# Mutational analysis of a nanobody designed against a carboxymuconolactone decarboxylase family protein

The target is a carboxymuconolactone decarboxylase family protein.

Target sequence: MSSTAVSPNMEKGLAFFRKHNPAAAQALEEKLGDFAPDLMRLVAEFPFGEMYGRDGLDPKLRQSATLSALACGGHENQLRIHIGIARSLGFTRDELVELFMQLAPYAGFPVTINAVLAVKDIYPDT

Starting nanobody (VHH), numbered sequentially rather than by an antibody scheme: QVQLVESGGGVVQPGRSLRLSCAASGFTFEPILMGWYRQAPGKQRELVARIWIDDGVINYADSVKGRFTISRDNSKNTMYLQMNSLKPEDTAVYYCAAIVEVRPPKFYDYWGQGTQVTVSS

This is the structural model for those sequences.
């Protein structure tokens, strides 16, 4: 089984994920580490290692694209993980609410309401 | 400017021990993780052991658990791999590596040149 294979992007991706949402990184490792180790490796290696390691876009702009895609795709669990990452990257609660409100004219109110409620769930009061 | 230099490899008989050292220099910041990795001819590079620097959590590959021990001398920025009960399947080039965050949120990987470990009768 290829579960022992490792690459520089895998290690960088694990470091990124653990730094910016340690609870989610731990939970995903516990759930997938033995069950689907190749999927866990690919998640660390590509989205977190390769894509977030690129220099061509400010990190908050890169995260805004990720958040918008996940919200519009209805990927609620992954959206919540990435709202946590956004908080670690320095997004304020109000910035995320504005980001998701911007989706309403293009993706509709159900997408927008669900995303804003996810922000409420993850950010502490005030 | 970060440099990693491995030492301690060699040719040994099965059942014997070796201790690898990884001397790290040029750090301006603490690594996020450091680890030992190996690559045998015709195979993909694999994890041997990793230390997460912030909380000291260690991960070992299943194939080396109970036989290998990773450790670190913080005062000298030196990492070690104690390899006991060596088997022919441990034959590989062994690399140390560090992942460092430089100008957050950018992560950089640094690797040594590798040291050969050969286990044969």
């Amino acid at each position: 089984m290829s579960s022992t294979a490792v690459s520089p992007n895998m290690e960088k991706g694990l470091a990124f994920f653990r730094k910016h949402n340690p609870a989610a990184a731990q939970a995903l490792e516990e759930k997938l580490g033995d069950f689907a180790p190749d999927l866990m490796r690919l998640v660390a290696e590509f989205p977190f290692g390769e894509m977030y390691g690129r220099d061509g876009l400010d990190p908050k702009l890169r995260q805004s694209a990720t958040l918008s895609a996940l919200a519009c795709g209805g990927h609620e669990n992954q959206l919540r993980i990435h709202i946590g990452i956004a908080r670690s990257l320095g997004f304020t609660r109000d910035e995320l609410v504005e980001l998701f409100m911007q989706l309403a004219p293009y993706a509709g109110f159900p997408v927008t309401i669900n995303a804003v409620l996810a922000v409420k769930d993850i950010y502490p009061d005030t | 400017q970060v440099q990693l230099v491995e030492s301690g490899g060699g040719v040994v008989q099965p059942g014997r021990s070796l201790r690898l050292s990884c001397a790290a220099s040029g750090f301006t910041f603490e690594p996020i993780l450091m680890g030992w990795y190996r690559q045998a001819p015709g195979k993909q590079r694999e994890l041997v052991a990793r230390i997460w620097i912030d909380d000291g959590v260690i991960n070992y590959a299943d194939s080396v658990k109970g036989r290998f021990t990773i450790s670190r001398d913080n005062s000298k920025n030196t990492m070690y791999l104690q390899m006991n009960s060596l088997k022919p399947e441990d034959t590989a080039v062994y690399y140390c590596a560090a992942i460092v965050e430089v100008r957050p949120p950018k992560f950089y990987d640094y690797w040594g040149q590798g040291t050969q470990v050969t286990v044969s009768s």

All structures, and all judgments of whether a mutation strengthens, weakens or preserves binding, are computed rather than measured.

## Trial 1: Asp54Tyr+Phe107Asp

The mutations Asp54Tyr+Phe107Asp, in CDR2 and CDR3 of the binder, rank far worse than the starting design. Originally, Asp54 forms a salt bridge with target Arg18, and Phe107 lies against target Lys12, Ala15 and Phe16. The variant cannot be placed reliably on the target. A carboxylate probably suits the largely nonpolar surface under Phe107 poorly, but the effects of the two mutations cannot be separated.

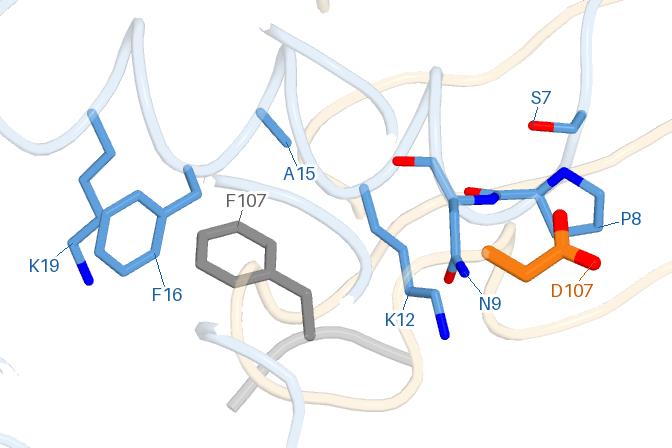
Phe107Asp, with the variant laid onto the earlier pose, showing the old side chain in gray, the new one in orange and target residues, including Lys12, Ala15 and Phe16, in blue. Each close-up shows one of several predicted models, with close polar atoms joined by dashes; the text follows the consensus of the predictions, so the two can differ.

## Trial 2: Asp54Gly

Asp54Gly, in CDR2, leaves predicted affinity about the same. The salt bridge to target Arg18 disappears, and glycine makes no lasting contact in its place. The bridge appears dispensable, perhaps because binder Asp55 also pairs with Arg18. The starting design is retained.

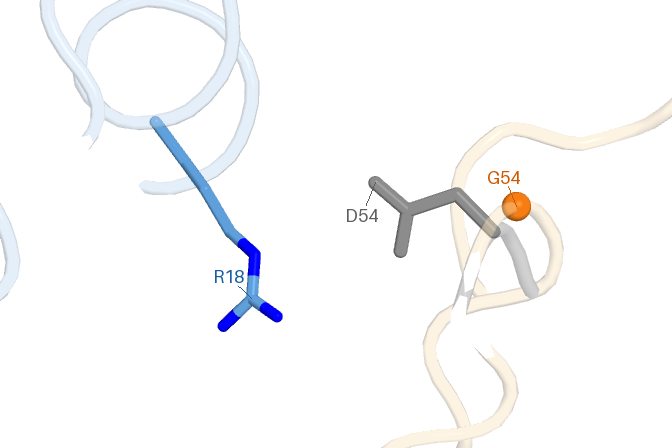
Asp54Gly beside target Arg18.

## Trial 3: Arg50Ile+Asp109Arg

Arg50Ile+Asp109Arg, in CDR2 and CDR3, is expected to reduce affinity greatly. In the starting design, Arg50 pairs with target Glu11, while Asp109 pairs with target Lys12 and rests against Pro8. The mutations remove the charges needed for both salt bridges and introduce a positive side chain where it would face Lys12. Either could explain why no dependable binding mode emerges.

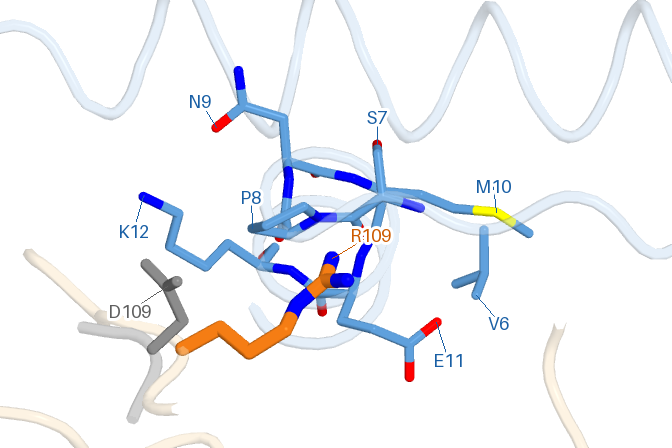
Asp109Arg, superimposed on the earlier pose, near target Pro8, Glu11 and Lys12.

## Trial 4: Asp109Tyr

With Asp109Tyr alone in CDR3, the nanobody is predicted to bind far more weakly. Tyrosine is neutral and much larger than aspartate, so it cannot reproduce the salt bridge to target Lys12 and may fit poorly beside Pro8. The modelled complex is too uncertain to assign new contacts, but position 109 is evidently sensitive even with binder Arg50 intact.

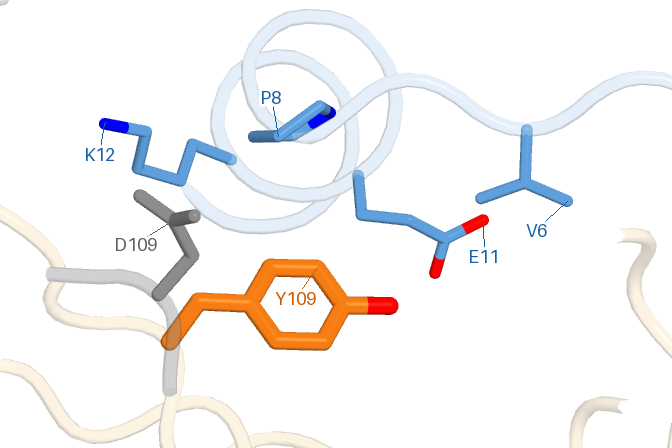
Asp109Tyr with target Val6, Pro8, Glu11 and Lys12.

## Trial 5: Phe29Lys

The CDR1 mutation Phe29Lys ranks far worse than the starting design. Phe29 has no persistent contact with the target and the variant has no reliable placement, so contacts do not explain the result. A phenylalanine here commonly points into the core of an antibody domain, and a charged replacement may disturb the support for the binding loops.

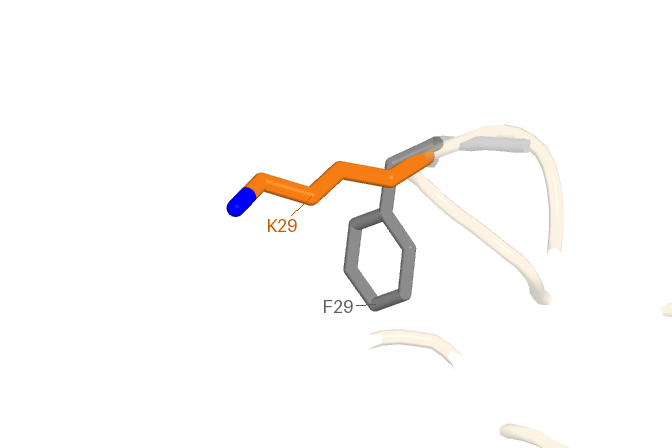
Phe29Lys, overlaid on the earlier pose, with no target residue near enough to be drawn.

## Trial 6: Val57Ser+Tyr108Thr

Val57Ser+Tyr108Thr, in CDR2 and CDR3, ranks better and becomes the best design so far. Val57 makes no stable contact, whereas Ser57 forms a hydrogen bond with target Arg18, whose guanidinium group is a natural partner for a hydroxyl oxygen. Residue 108 only grazes target Lys12, whether as tyrosine or threonine. The hydrogen bond is the visible difference, but neither mutation is tested alone, so neither can be given the credit. Both are carried forward.

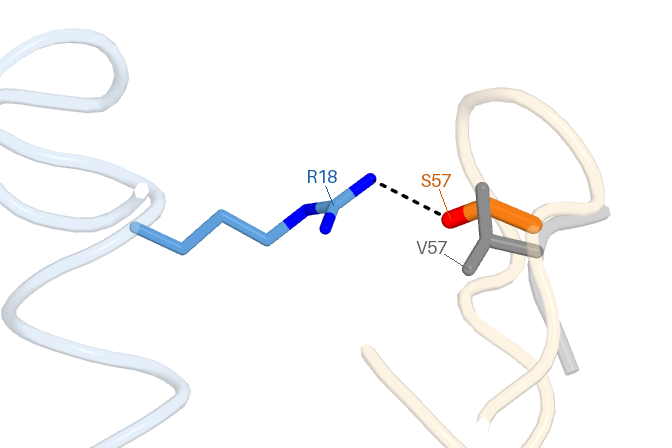
Val57Ser next to target Arg18.

## Trial 7: Arg50Glu+Phe107Pro

A large reduction in affinity is expected from Arg50Glu+Phe107Pro, in CDR2 and CDR3. Glutamate turns the salt-bridge partner of target Glu11 into a like charge. Proline removes the aromatic ring that covers target Lys12, Ala15 and Phe16, and also restricts the loop backbone. The prediction settles on no trustworthy arrangement, and either mutation or both may be responsible.

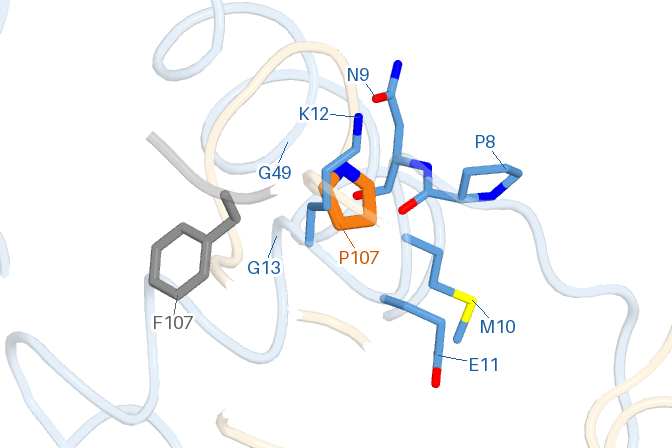
Phe107Pro, laid onto the earlier pose, near target Pro8, Glu11, Lys12 and Gly13.

## Trial 8: Arg50Trp

Arg50Trp, in CDR2, ranks worse than the best design so far. The indole lies against target Glu11 and Leu14, but the salt bridge to Glu11 is gone. Binder Leu33 and Asp109 gain packing against target Glu11 and Lys12, respectively. Meanwhile, target Val6 loses its contact with binder Tyr37 and its backbone hydrogen bond to binder Arg45, and Ser57 no longer bonds to target Arg18. The added packing apparently fails to compensate for these losses.

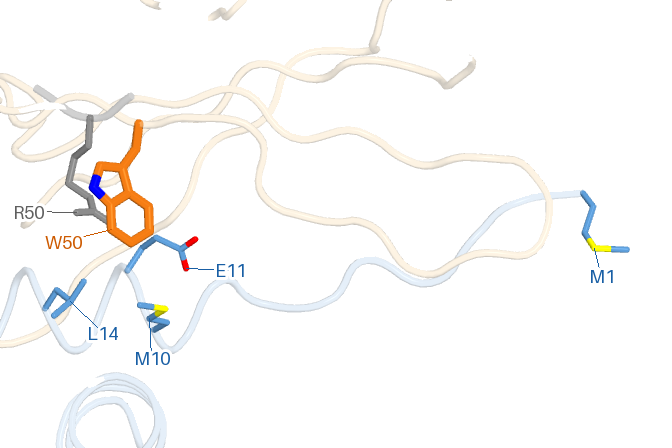
Arg50Trp with target Met1, Met10, Glu11 and Leu14.

## Trial 9: Ile32Glu

Ile32Glu, in CDR1, is expected to enhance affinity. Isoleucine makes a nonpolar contact with target Ala15, whereas glutamate forms a salt bridge with Lys19, one turn farther along the target helix. An acidic side chain plausibly complements this basic stretch, which also carries Arg18. The mutation joins Val57Ser+Tyr108Thr in the best design so far.

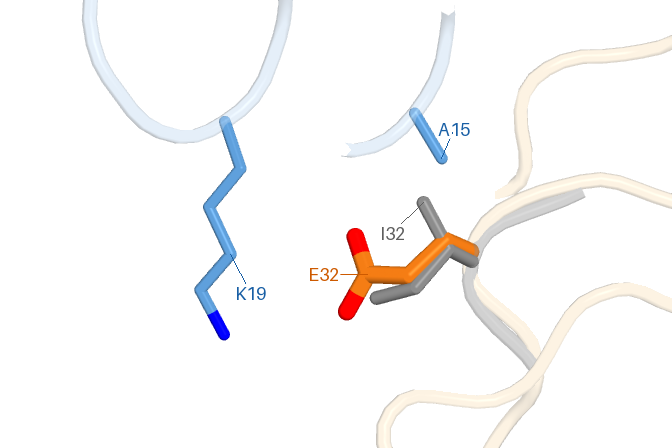
Ile32Glu alongside target Ala15 and Lys19.

## Trial 10: Trp52Glu

The variant carrying Trp52Glu in CDR2 is predicted to bind far more weakly. Trp52 spans target Leu14, Ala15 and Arg18, and no convincing complex is obtained with glutamate. Although Arg18 offers a positive charge nearby, this site seems to need a broad surface that can cover the nonpolar face of the helix.

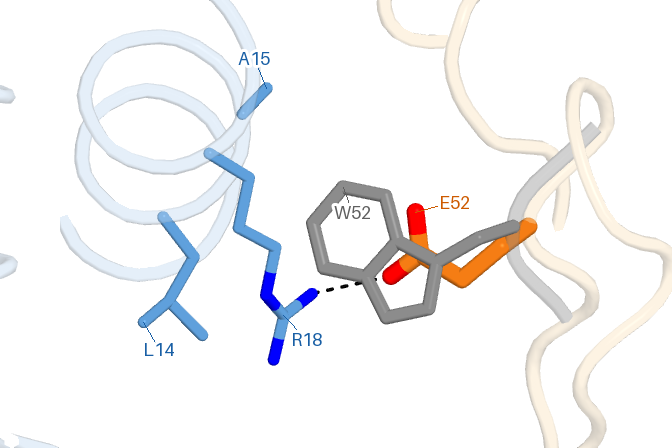
Trp52Glu with target Leu14, Ala15 and Arg18.

## Trial 11: Trp52Asn

Trp52Asn, at the same position, also ranks far worse. The indole that covers target Leu14, Ala15 and Arg18 is again removed, and the binder's placement is again uncertain. Because asparagine is neutral, the two results together point to the loss of the large aromatic side chain, rather than added charge alone, as the likely cause.

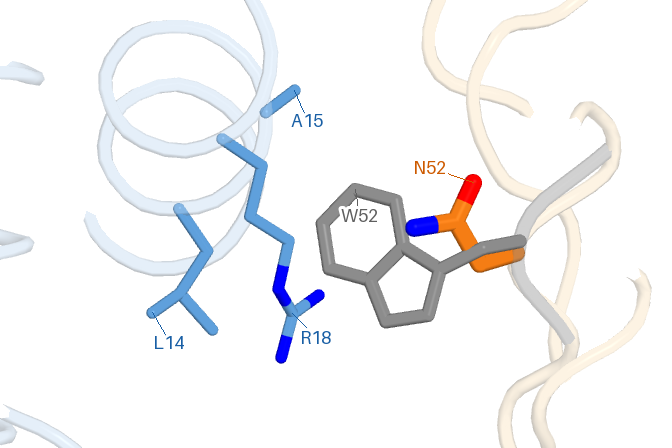
Trp52Asn near target Leu14, Ala15 and Arg18.

## Trial 12: Asp54Trp

Asp54Trp, in CDR2, is expected to reduce affinity. Tryptophan gives up the salt bridge to target Arg18 and finds no consistent contact, although binder Phe107 gains one with target Lys19. Glycine loses the same bridge without penalty in trial 2, albeit in the starting background. The cost here may therefore come from accommodating a bulky, nonpolar side chain with no partner.

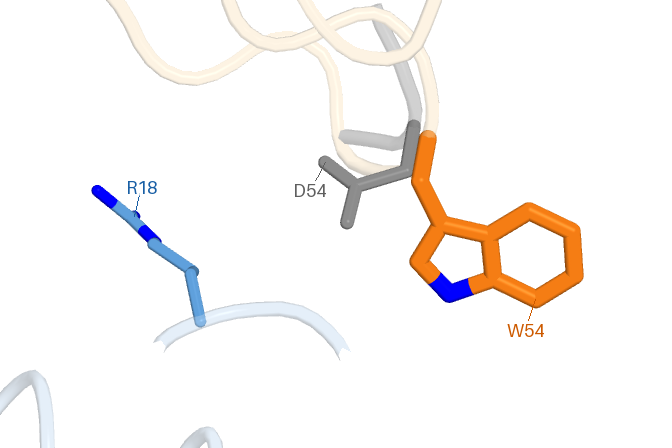
Asp54Trp beside target Arg18.

## Trial 13: Ser57Leu

With Ser57Leu in CDR2, the ranking is essentially unchanged, and Ser57 stays. Leucine loses the hydrogen bond to target Arg18 and does not otherwise engage the target steadily. That bond thus seems to contribute little in this background. The gain in trial 6 might instead reflect Tyr108Thr or the removal of valine, though neither explanation is established.

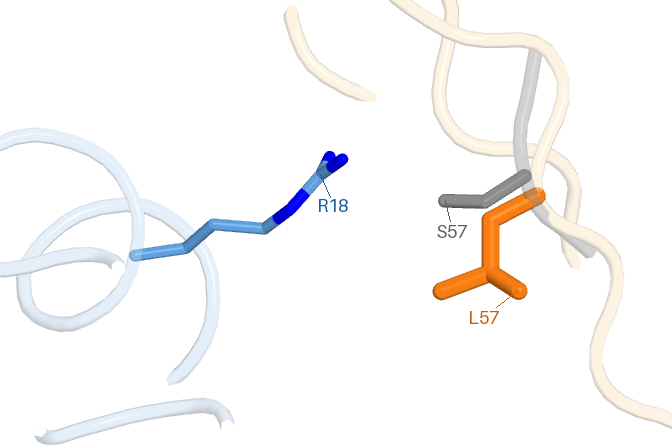
Ser57Leu with target Arg18.

## Trial 14: Pro105Gly

Pro105Gly, in CDR3, gives a design predicted to bind more tightly, and is carried forward. Proline sits against target Phe16, Pro59 and Leu89, whereas glycine only brushes these residues and target His20 and Tyr52. The new interactions arise elsewhere in the loop. Binder Arg103 forms a salt bridge with target Asp58 and leans on Pro59, while binder Glu101 trades its packing against target Lys19 for a hydrogen bond to His20. Glycine's backbone freedom probably lets these neighbors reach their partners.

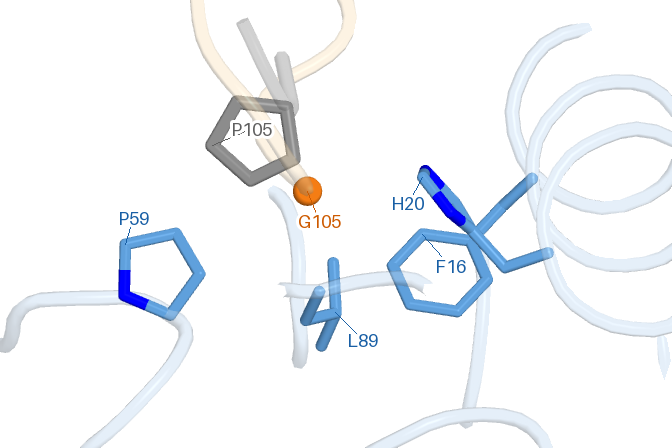
Pro105Gly among target Phe16, His20, Pro59 and Leu89.

## Trial 15: Asp109Trp

The CDR3 mutation Asp109Trp ranks worse than the best design so far. Aspartate touches target Pro8 and Lys12 and forms a salt bridge with the lysine. Tryptophan instead lies against target Pro8 and Glu11 and hydrogen-bonds to the Pro8 backbone. In the framework, Leu47 gains contact with target Val6, but Tyr37 loses its contacts with Val6 and Glu11, including a hydrogen bond. Together with trial 4, this suggests that aromatic bulk is a poor substitute for the charge pair with Lys12.

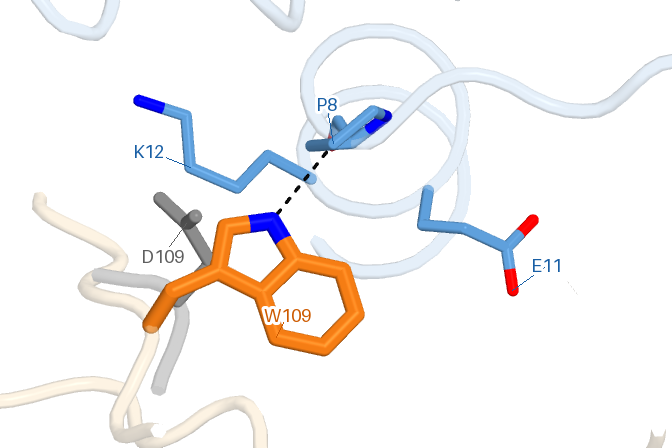
Asp109Trp with target Pro8, Glu11 and Lys12.

## Trial 16: Glu32Tyr

Predicted affinity is about the same after Glu32Tyr in CDR1, so Glu32 is retained. Tyrosine gives up the salt bridge to target Lys19 but spreads across Ala15, Arg18 and Lys19. Elsewhere, binder Lys106 gains packing against target Gly53, while Arg103 and Phe107 lose theirs against target Pro59 and His20, respectively. Broader coverage of the helix seems roughly equivalent to charge pairing at this position.

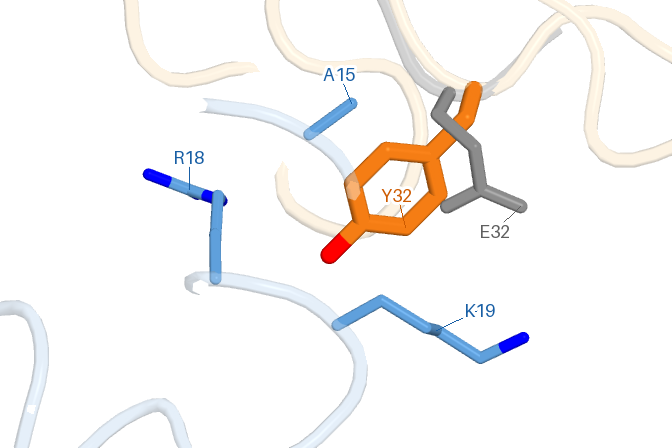
Glu32Tyr alongside target Ala15, Arg18 and Lys19.

## Final design

The best design overall carries Ile32Glu+Val57Ser+Pro105Gly+Tyr108Thr. It ranks far better than the starting design, and its interface is predicted with confidence.

Final sequence: QVQLVESGGGVVQPGRSLRLSCAASGFTFEPELMGWYRQAPGKQRELVARIWIDDGSINYADSVKGRFTISRDNSKNTMYLQMNSLKPEDTAVYYCAAIVEVRPGKFTDYWGQGTQVTVSS

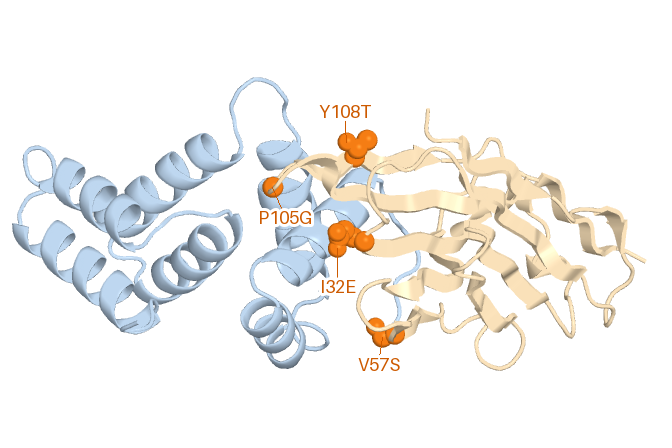
The final complex, with the target in pale blue, the binder in pale orange and the side chains that differ from the start as orange spheres.

## What the predictions favor

The predictions favor a binder that covers the target helix from Pro8 to His20 with aromatic side chains and matches the surrounding charges. Binder Trp52 covers target Leu14, Ala15 and Arg18, and both smaller polar replacements rank far worse. Binder Phe107 covers the adjoining surface around target Phe16, although its importance is inferred only from contacts and double mutations. Position 50 favors a positive side chain opposite target Glu11, and position 109 a small acidic one opposite target Lys12. Framework residues Tyr37 and Arg45 to Leu47 extend the modelled interface to target Thr4 and Val6, but are not tested directly.

The edges allow more choice. Binder position 32 accepts either glutamate paired with target Lys19 or tyrosine lying along the helix. Position 57 accepts serine or leucine, and position 54 aspartate or glycine. Glycine is preferred to proline at 105, probably because it helps CDR3 reach target His20 and Asp58.

The predictions argue against shrinking Trp52 to a polar residue, exchanging the salt bridges at 50 and 109 for aromatic packing, placing a bulky ring at 54, and introducing lysine at 29, where phenylalanine seems to matter without steadily touching the target.